A minibinder against a sigma-70 factor

The target is the RNA polymerase sigma-70 factor from Cytophagales, or possibly one domain of it.

Target sequence: MRLLERVKNGDEKALEKFVHLNLGKVYNFSFSLLKSREEAEEVSQDVFVKFWSNREKLDLNLSVDNLLFRIAKNLTLNKIRDNLKHKNGLELSDDLLIRNSTMEEVLFKEMESTLLKAIEGLPPRRKLIFKMSRLEGLSNKEISEQLNISVNTVEGQIRKAIKTIHAYSDSISI

Starting binder sequence: RRRRRDDKVDEIYESFQRQGINITRREAEEAYLFQQGAGNEYDYDDDDDPGSPYSRWLAAFLRRIGRFSR

Predicted starting complex, target first:
Amino acid sequence: MRLLERVKNGDEKALEKFVHLNLGKVYNFSFSLLKSREEAEEVSQDVFVKFWSNREKLDLNLSVDNLLFRIAKNLTLNKIRDNLKHKNGLELSDDLLIRNSTMEEVLFKEMESTLLKAIEGLPPRRKLIFKMSRLEGLSNKEISEQLNISVNTVEGQIRKAIKTIHAYSDSISI
Amino acid sequence: RRRRRDDKVDEIYESFQRQGINITRREAEEAYLFQQGAGNEYDYDDDDDPGSPYSRWLAAFLRRIGRFSR
């Protein structure tokens, strides 16, 4: 039985495994926009609570990554809007606050810029492999063939790059 | 000339269309960035440390969903 089918049926052990597999990207996405560890932890909790609460509506033939993206984006942007409302209602232009798409564009460009800066800090070979994988979209097999290294080596370099980027994002929040 | 990234963004866009959700190509690129943050490498040390950040996060989460289960 597929993991998501078990989650849809209320299996809490399946939910724990699902969270284990997906928490990293939900947290990293929220943190990249919020720049706050505490708030990213809070939002990531809310994402999986909402996912779990609506589990009976899961369509197992559709992308769960798309669902998680929509939940994470909505809750993160809501938190950002709440922060702006409480922090500084006088310093924000009405045009910026009224035009959510403009704010969204600025935030996502900043997220992309932060990712690129983190990538540039990687050791040269790791940086090359990560760029080929994430920015050019090459498969691990394609990278292995172009660089004449094993697929296991490609996977290892990508894992190390992700760890470094994750740590870099945490350090920026300070 | 198309990069593999563009093919993956197109796949995401088409996946949303199959779900009946209209998104822009820019939003499909945002979803791609979301997927790039995924760590199969979210490397938990959950052996003997119940106080680890993940263990504490999970404990809090399980308490929250326990309030919504019967």

All structures and binding outcomes described here are computed rather than measured.

The first variant, L58I in the binder's third helix, is predicted to strengthen binding. Leucine only grazes the target's E16, whereas isoleucine lies lightly against its V19, a more natural partner for a hydrocarbon side chain. Farther off, the binder's R26 and E29 gain contact with target F108, so the benefit may not be purely local. This variant becomes the baseline.

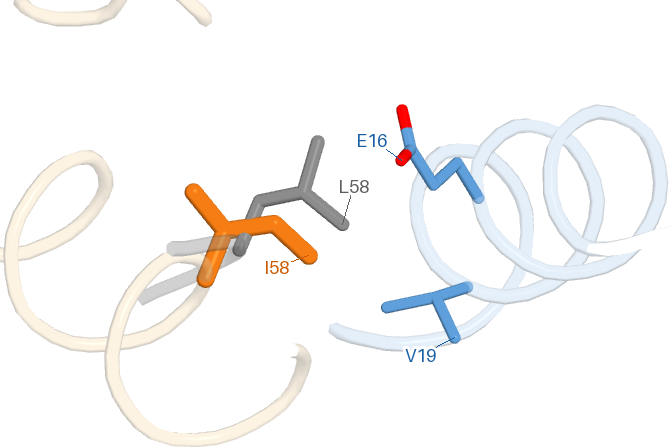
L58I beside target E16 and V19, with the old side chain in gray, the new one in orange and target residues in blue. Only one of the repeated predictions is pictured each time, with dashes for its possible hydrogen bonds; the text goes by what most predictions agree on, which may be fewer bonds.

With Y54S, predicted binding weakens sharply. The tyrosine, also in the third helix, rests on the target's L23, while serine finds no lasting partner. Removing the ring probably uncovers a nonpolar patch that so short a side chain cannot reach. The baseline keeps Y54.

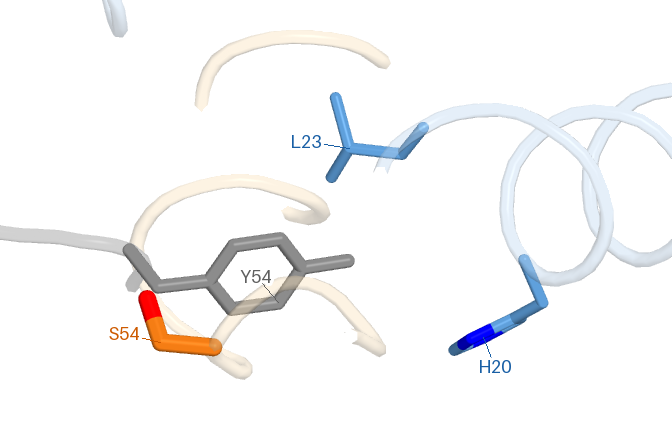
Y54S with target H20 and L23.

Q36E and R64Y together are predicted to weaken binding greatly. In the baseline, Q36 of the second helix hydrogen-bonds to target R134, and R64 of the third forms a salt bridge with target D46, which tyrosine could not keep. The variant cannot be placed reliably on the target, so its contacts are unknown and neither change can be singled out. Both are dropped.

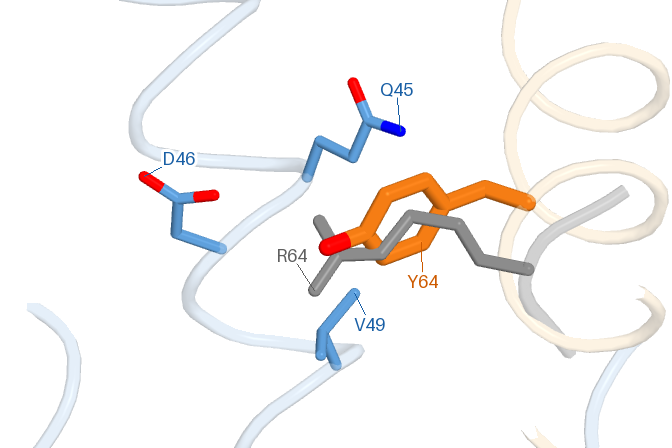
R64Y with target Q45, D46 and V49.

Pairing F16Q with Q19L in the first helix also brings a large predicted loss. F16 normally lies against the target's N66 and R70, while Q19 touches its L62 and hydrogen-bonds to N66. The changes remove an aromatic face and a polar amide at once, and either could matter. No dependable bound arrangement emerges, and the baseline stands.

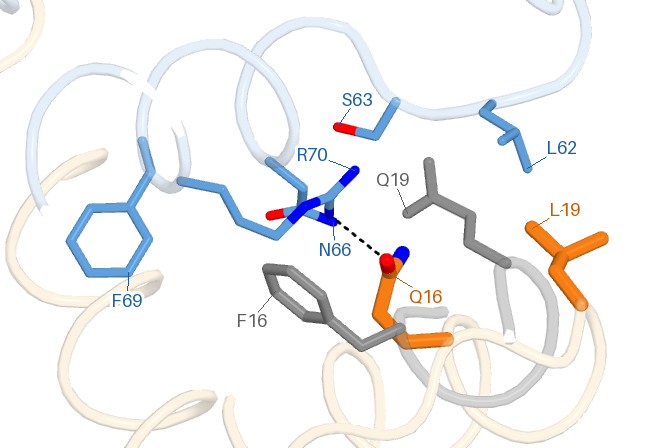
F16Q and Q19L with target L62, S63, N66, F69 and R70.

F61N is predicted to weaken binding severely. From the third helix, the phenylalanine fits among the target's L15, V19, F48 and V49, and its backbone hydrogen-bonds to target Q45. Asparagine holds on to none of them. A small amide is presumably a poor filler for such an oily pocket, and F61 is retained.

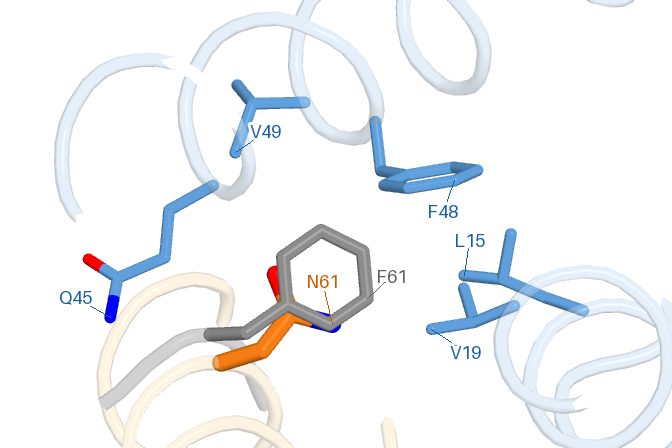
F61N with target L15, V19, Q45, F48 and V49.

For Q35I, in the second helix, the prediction is much weaker binding. Both side chains touch the target's D65, although the binder's E30 loses contact with target L107 and M111. A branched nonpolar group may sit badly beside an aspartate, but the contacts do not explain so large an effect. The change is discarded.

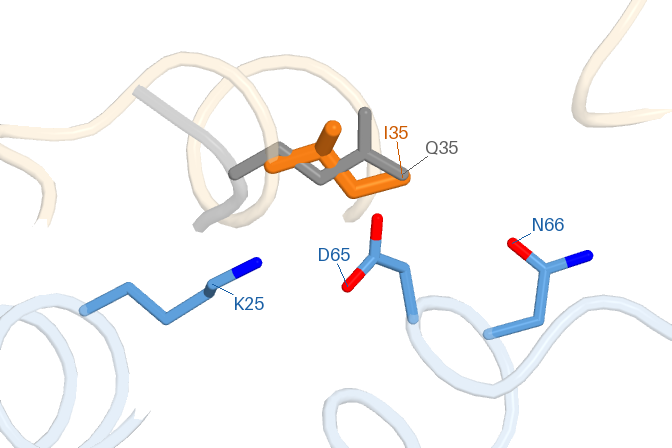
Q35I with target K25, D65 and N66.

The combination of E30D and Q36V is predicted to weaken binding. In the second helix, the shorter aspartate keeps the salt bridge to target K73 and the contacts with F69 and F108, but no longer reaches L107 or M111. Valine gives up glutamine's side-chain polarity, though its backbone bonds to target R134. Lost reach at position 30 is a plausible cause, but it is not isolated, and neither change is kept.

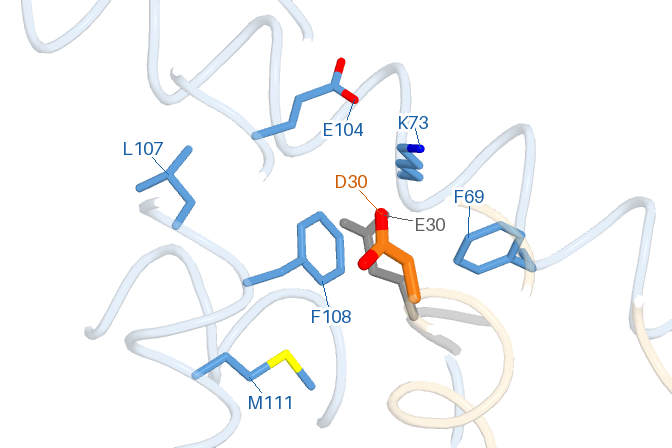
E30D with target F69, K73, E104, L107, F108 and M111.

Predicted binding also weakens when F16E is combined with E41V. Glutamate at position 16 forms a salt bridge with target R70 and a hydrogen bond with N66, while the binder's S15 and Q19 lose their own bonds to N66. In the loop after the second helix, valine trades a salt bridge with target R159 for contact with G24, Y27 and H166. The new interactions apparently do not repay the old, so the baseline is unchanged.

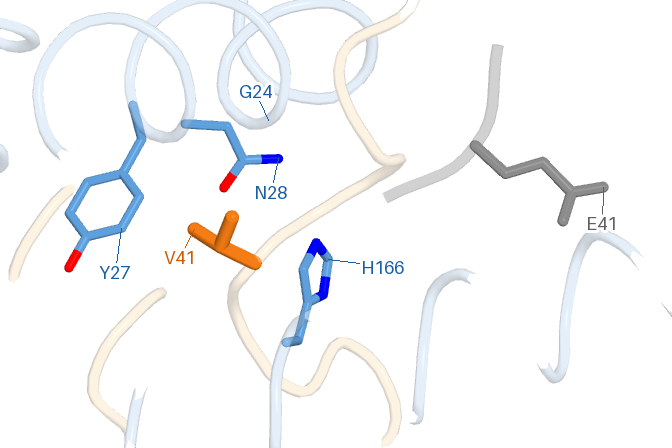
E41V with target G24, Y27, N28 and H166, the old binder laid onto the new pose.

R26F and Y32V, both in the second helix, are predicted to weaken binding. Arginine's salt bridge to target E105 disappears, and the binder shifts so that the phenylalanine meets target F130, I162 and I165. Valine loses tyrosine's hydrogen bond to the backbone of target R134, and the binder's R4 and R5 lose salt bridges too. A new nonpolar contact seems to count for little when the surrounding interface is disturbed. The pair is set aside.

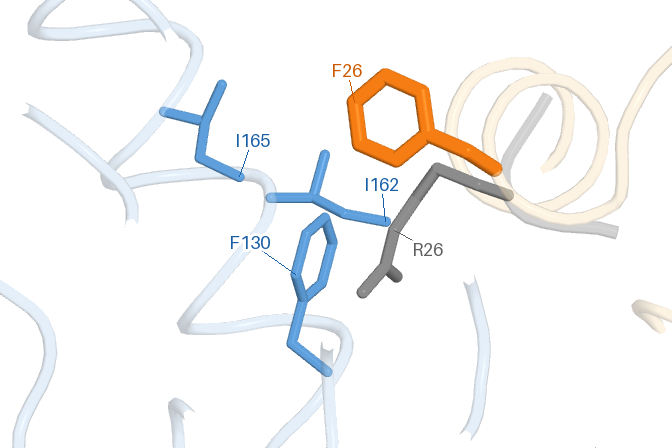
R26F with target F130, I162 and I165, the old binder laid onto the new pose.

A variant carrying Y42S and I65M is expected to bind more weakly. The loop tyrosine touches target H166, a contact serine does not keep. In the third helix, I65 sits against target E12, L15 and W52, whereas methionine keeps W52 and turns toward V49. Either the missing ring or the altered fit could be responsible, and both original residues stay.

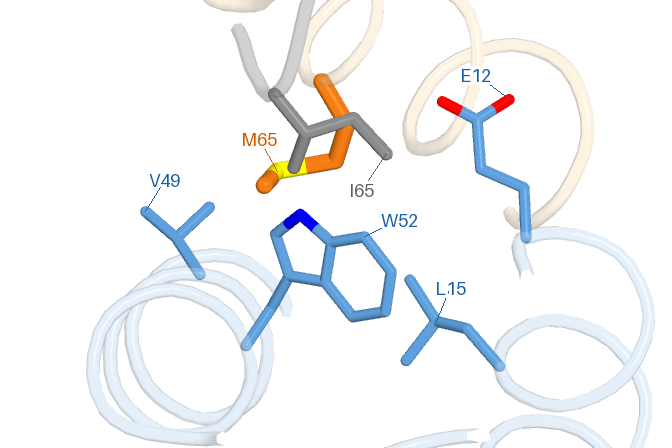
I65M with target E12, L15, V49 and W52.

On its own, E29L is predicted to weaken binding. The second-helix glutamate lies against target F108, but leucine merely brushes target E112, and the binder's R26 loses F108 as well. Greater hydrophobicity probably helps only if the side chain actually reaches the nonpolar surface. E29 remains.

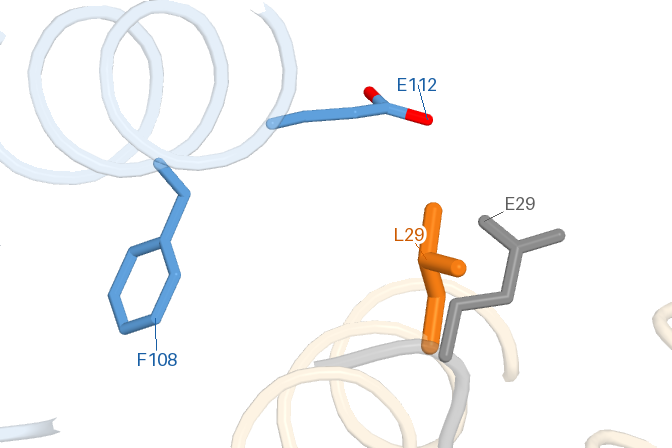
E29L with target F108 and E112.

Introducing E30N with L62R lowers the predicted binding strength. Asparagine keeps only target F108, losing F69, L107, M111 and the salt bridge to K73. Arginine in the third helix gains a salt bridge with target E16, yet the pair is a net loss and is not adopted. The result again fits a need for length at position 30, without proving it.

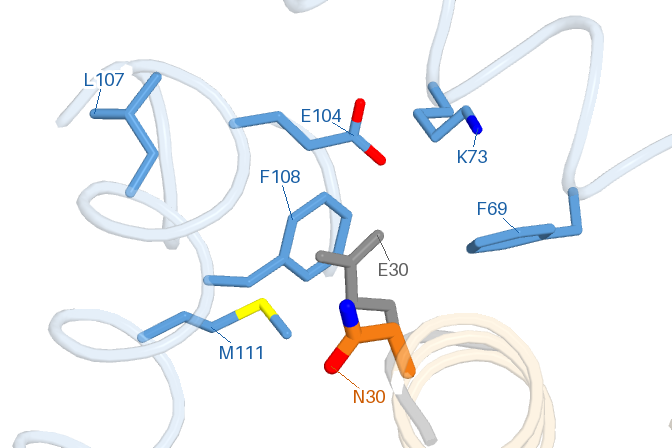
E30N with target F69, K73, E104, L107, F108 and M111.

A31I is predicted to weaken binding drastically. This second-helix alanine sits against target F69, and isoleucine extends to N66 as well. Meanwhile the binder's S15 and Q19 lose their hydrogen bonds to N66, and its F16 leaves target R70. The extra bulk likely crowds the first helix out of position, so alanine is kept.

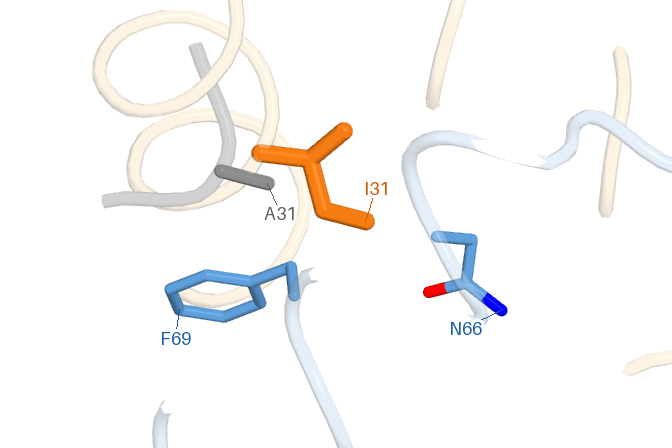
A31I with target N66 and F69.

Weaker binding is predicted for S15D together with Y54Q. Aspartate preserves serine's hydrogen bond to target N66, although the binder's Q19 loses its own. Glutamine leaves target L23 and only skims H166. That loss echoes Y54S and suggests that the ring is valuable, though S15D may share the cost. Neither change goes forward.

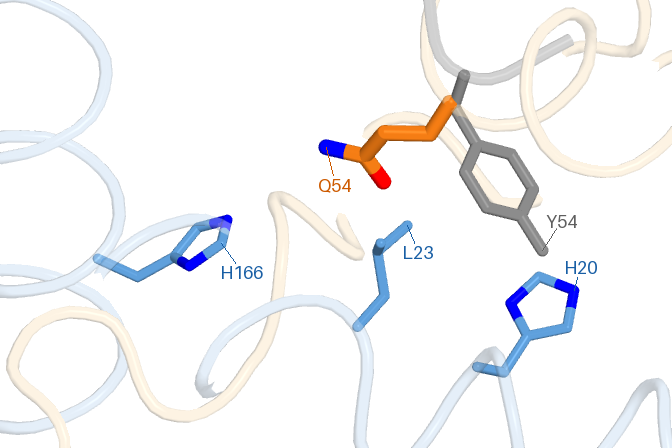
Y54Q with target H20, L23 and H166.

S15Y and F34Q jointly cause a steep fall in predicted binding. In the baseline, F34 of the second helix nestles among target K25, V26, F29, L68 and F69, and the small S15 bonds to N66. Putting an amide in a largely nonpolar pocket and a bulky ring in place of serine could each do harm. The variant's placement is too uncertain to tell which does, and it is dropped.

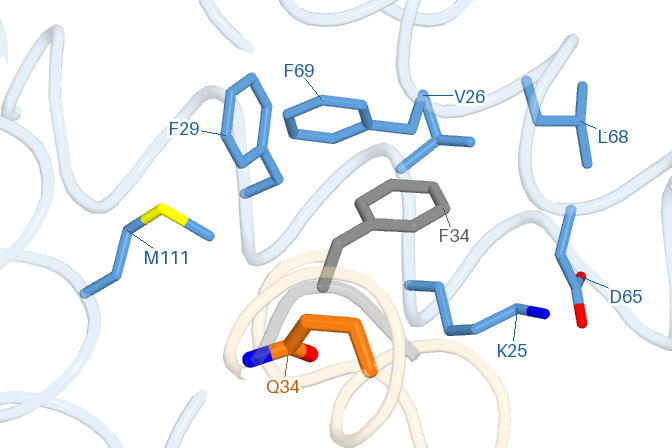
F34Q with target K25, V26, F29, D65, L68, F69 and M111, the variant laid onto the earlier design's pose.

Q19E with F68R is predicted to strengthen binding. Glutamate keeps glutamine's contact with target L62 and its hydrogen bond to N66. Near the binder's C-terminus, F68 only grazes target V49 and S53, and arginine has no stable partner there. A carboxylate may accept the hydrogen bond better, and a mostly exposed position may suit a charged residue, but the contacts do not settle the cause. Both changes enter the new baseline.

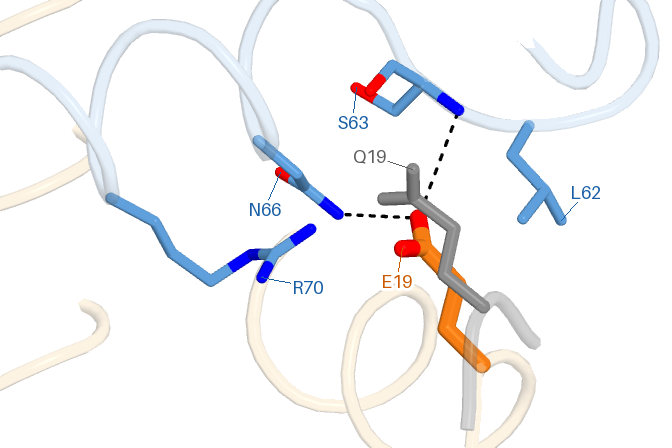
Q19E with target L62, S63, N66 and R70.

E30M leaves predicted binding essentially unchanged. Methionine gives up the salt bridge to target K73, but it also removes a negative charge near target E104, keeps F69, F108 and M111, and adds F29. Set beside the aspartate and asparagine variants, this suggests that reach matters more here than charge. With no clear gain, the baseline retains E30.

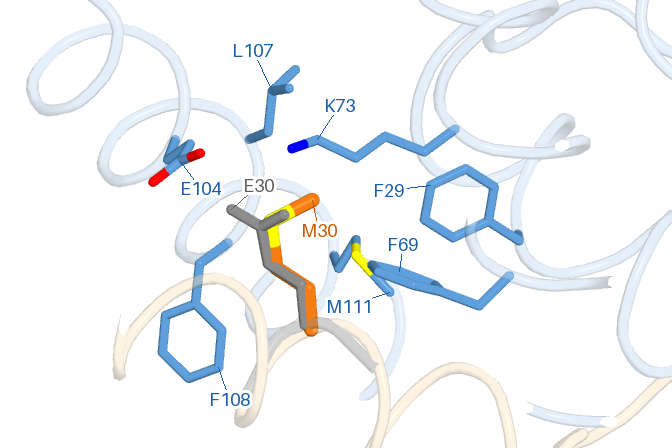
E30M with target F29, F69, K73, E104, L107, F108 and M111.

Combining R26I with E30M likewise makes little difference to predicted binding. Isoleucine stays against target E104 and E105 but loses F108 and the salt bridge to E105, while methionine again covers the nonpolar patch. The charges at both positions therefore appear dispensable, and the baseline is left as it is.

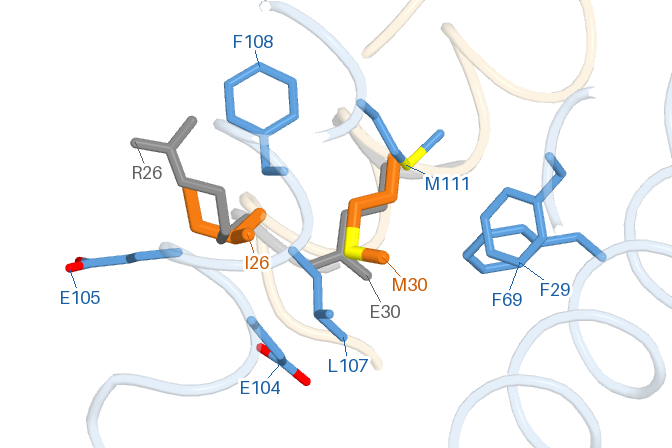
E30M and R26I with target F29, F69, E104, E105, L107, F108 and M111.

The best design overall carries L58I, Q19E and F68R, and is predicted to bind much more strongly than the starting binder, with a confidently modelled interface.

Final binder sequence: RRRRRDDKVDEIYESFQREGINITRREAEEAYLFQQGAGNEYDYDDDDDPGSPYSRWIAAFLRRIGRRSR

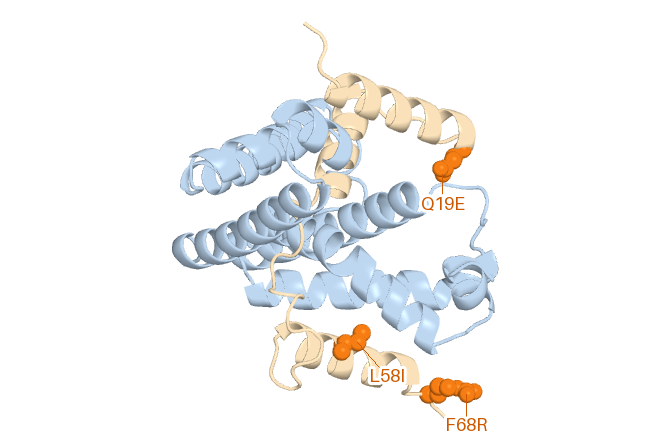
The whole final complex, with the target in pale blue, the binder in pale orange and side chains that differ from the start as orange spheres.

The predictions favor a binder that covers the target's nonpolar patches with large side chains. On the third helix, that means aromatic rings at F61, in the pocket of target L15, V19, F48 and V49, and at Y54, over target L23, with isoleucine preferred to leucine at position 58. W57 and F34 also make extensive contacts, although W57 is never varied and F34 is changed only in a pair.

On the second helix, the predictions favor a small residue at position 31, glutamine over isoleucine at 35 and glutamate over leucine at 29. Position 30 appears to need a long side chain, charged or not, to span target F69, F108 and M111. On the first helix, the favored arrangement has S15 and E19 hydrogen-bonding to target N66, with F16 alongside. The changes to avoid are small polar replacements for the interface rings, added bulk near target N66 and F69, and new salt bridges or nonpolar contacts that come at the expense of the existing fit.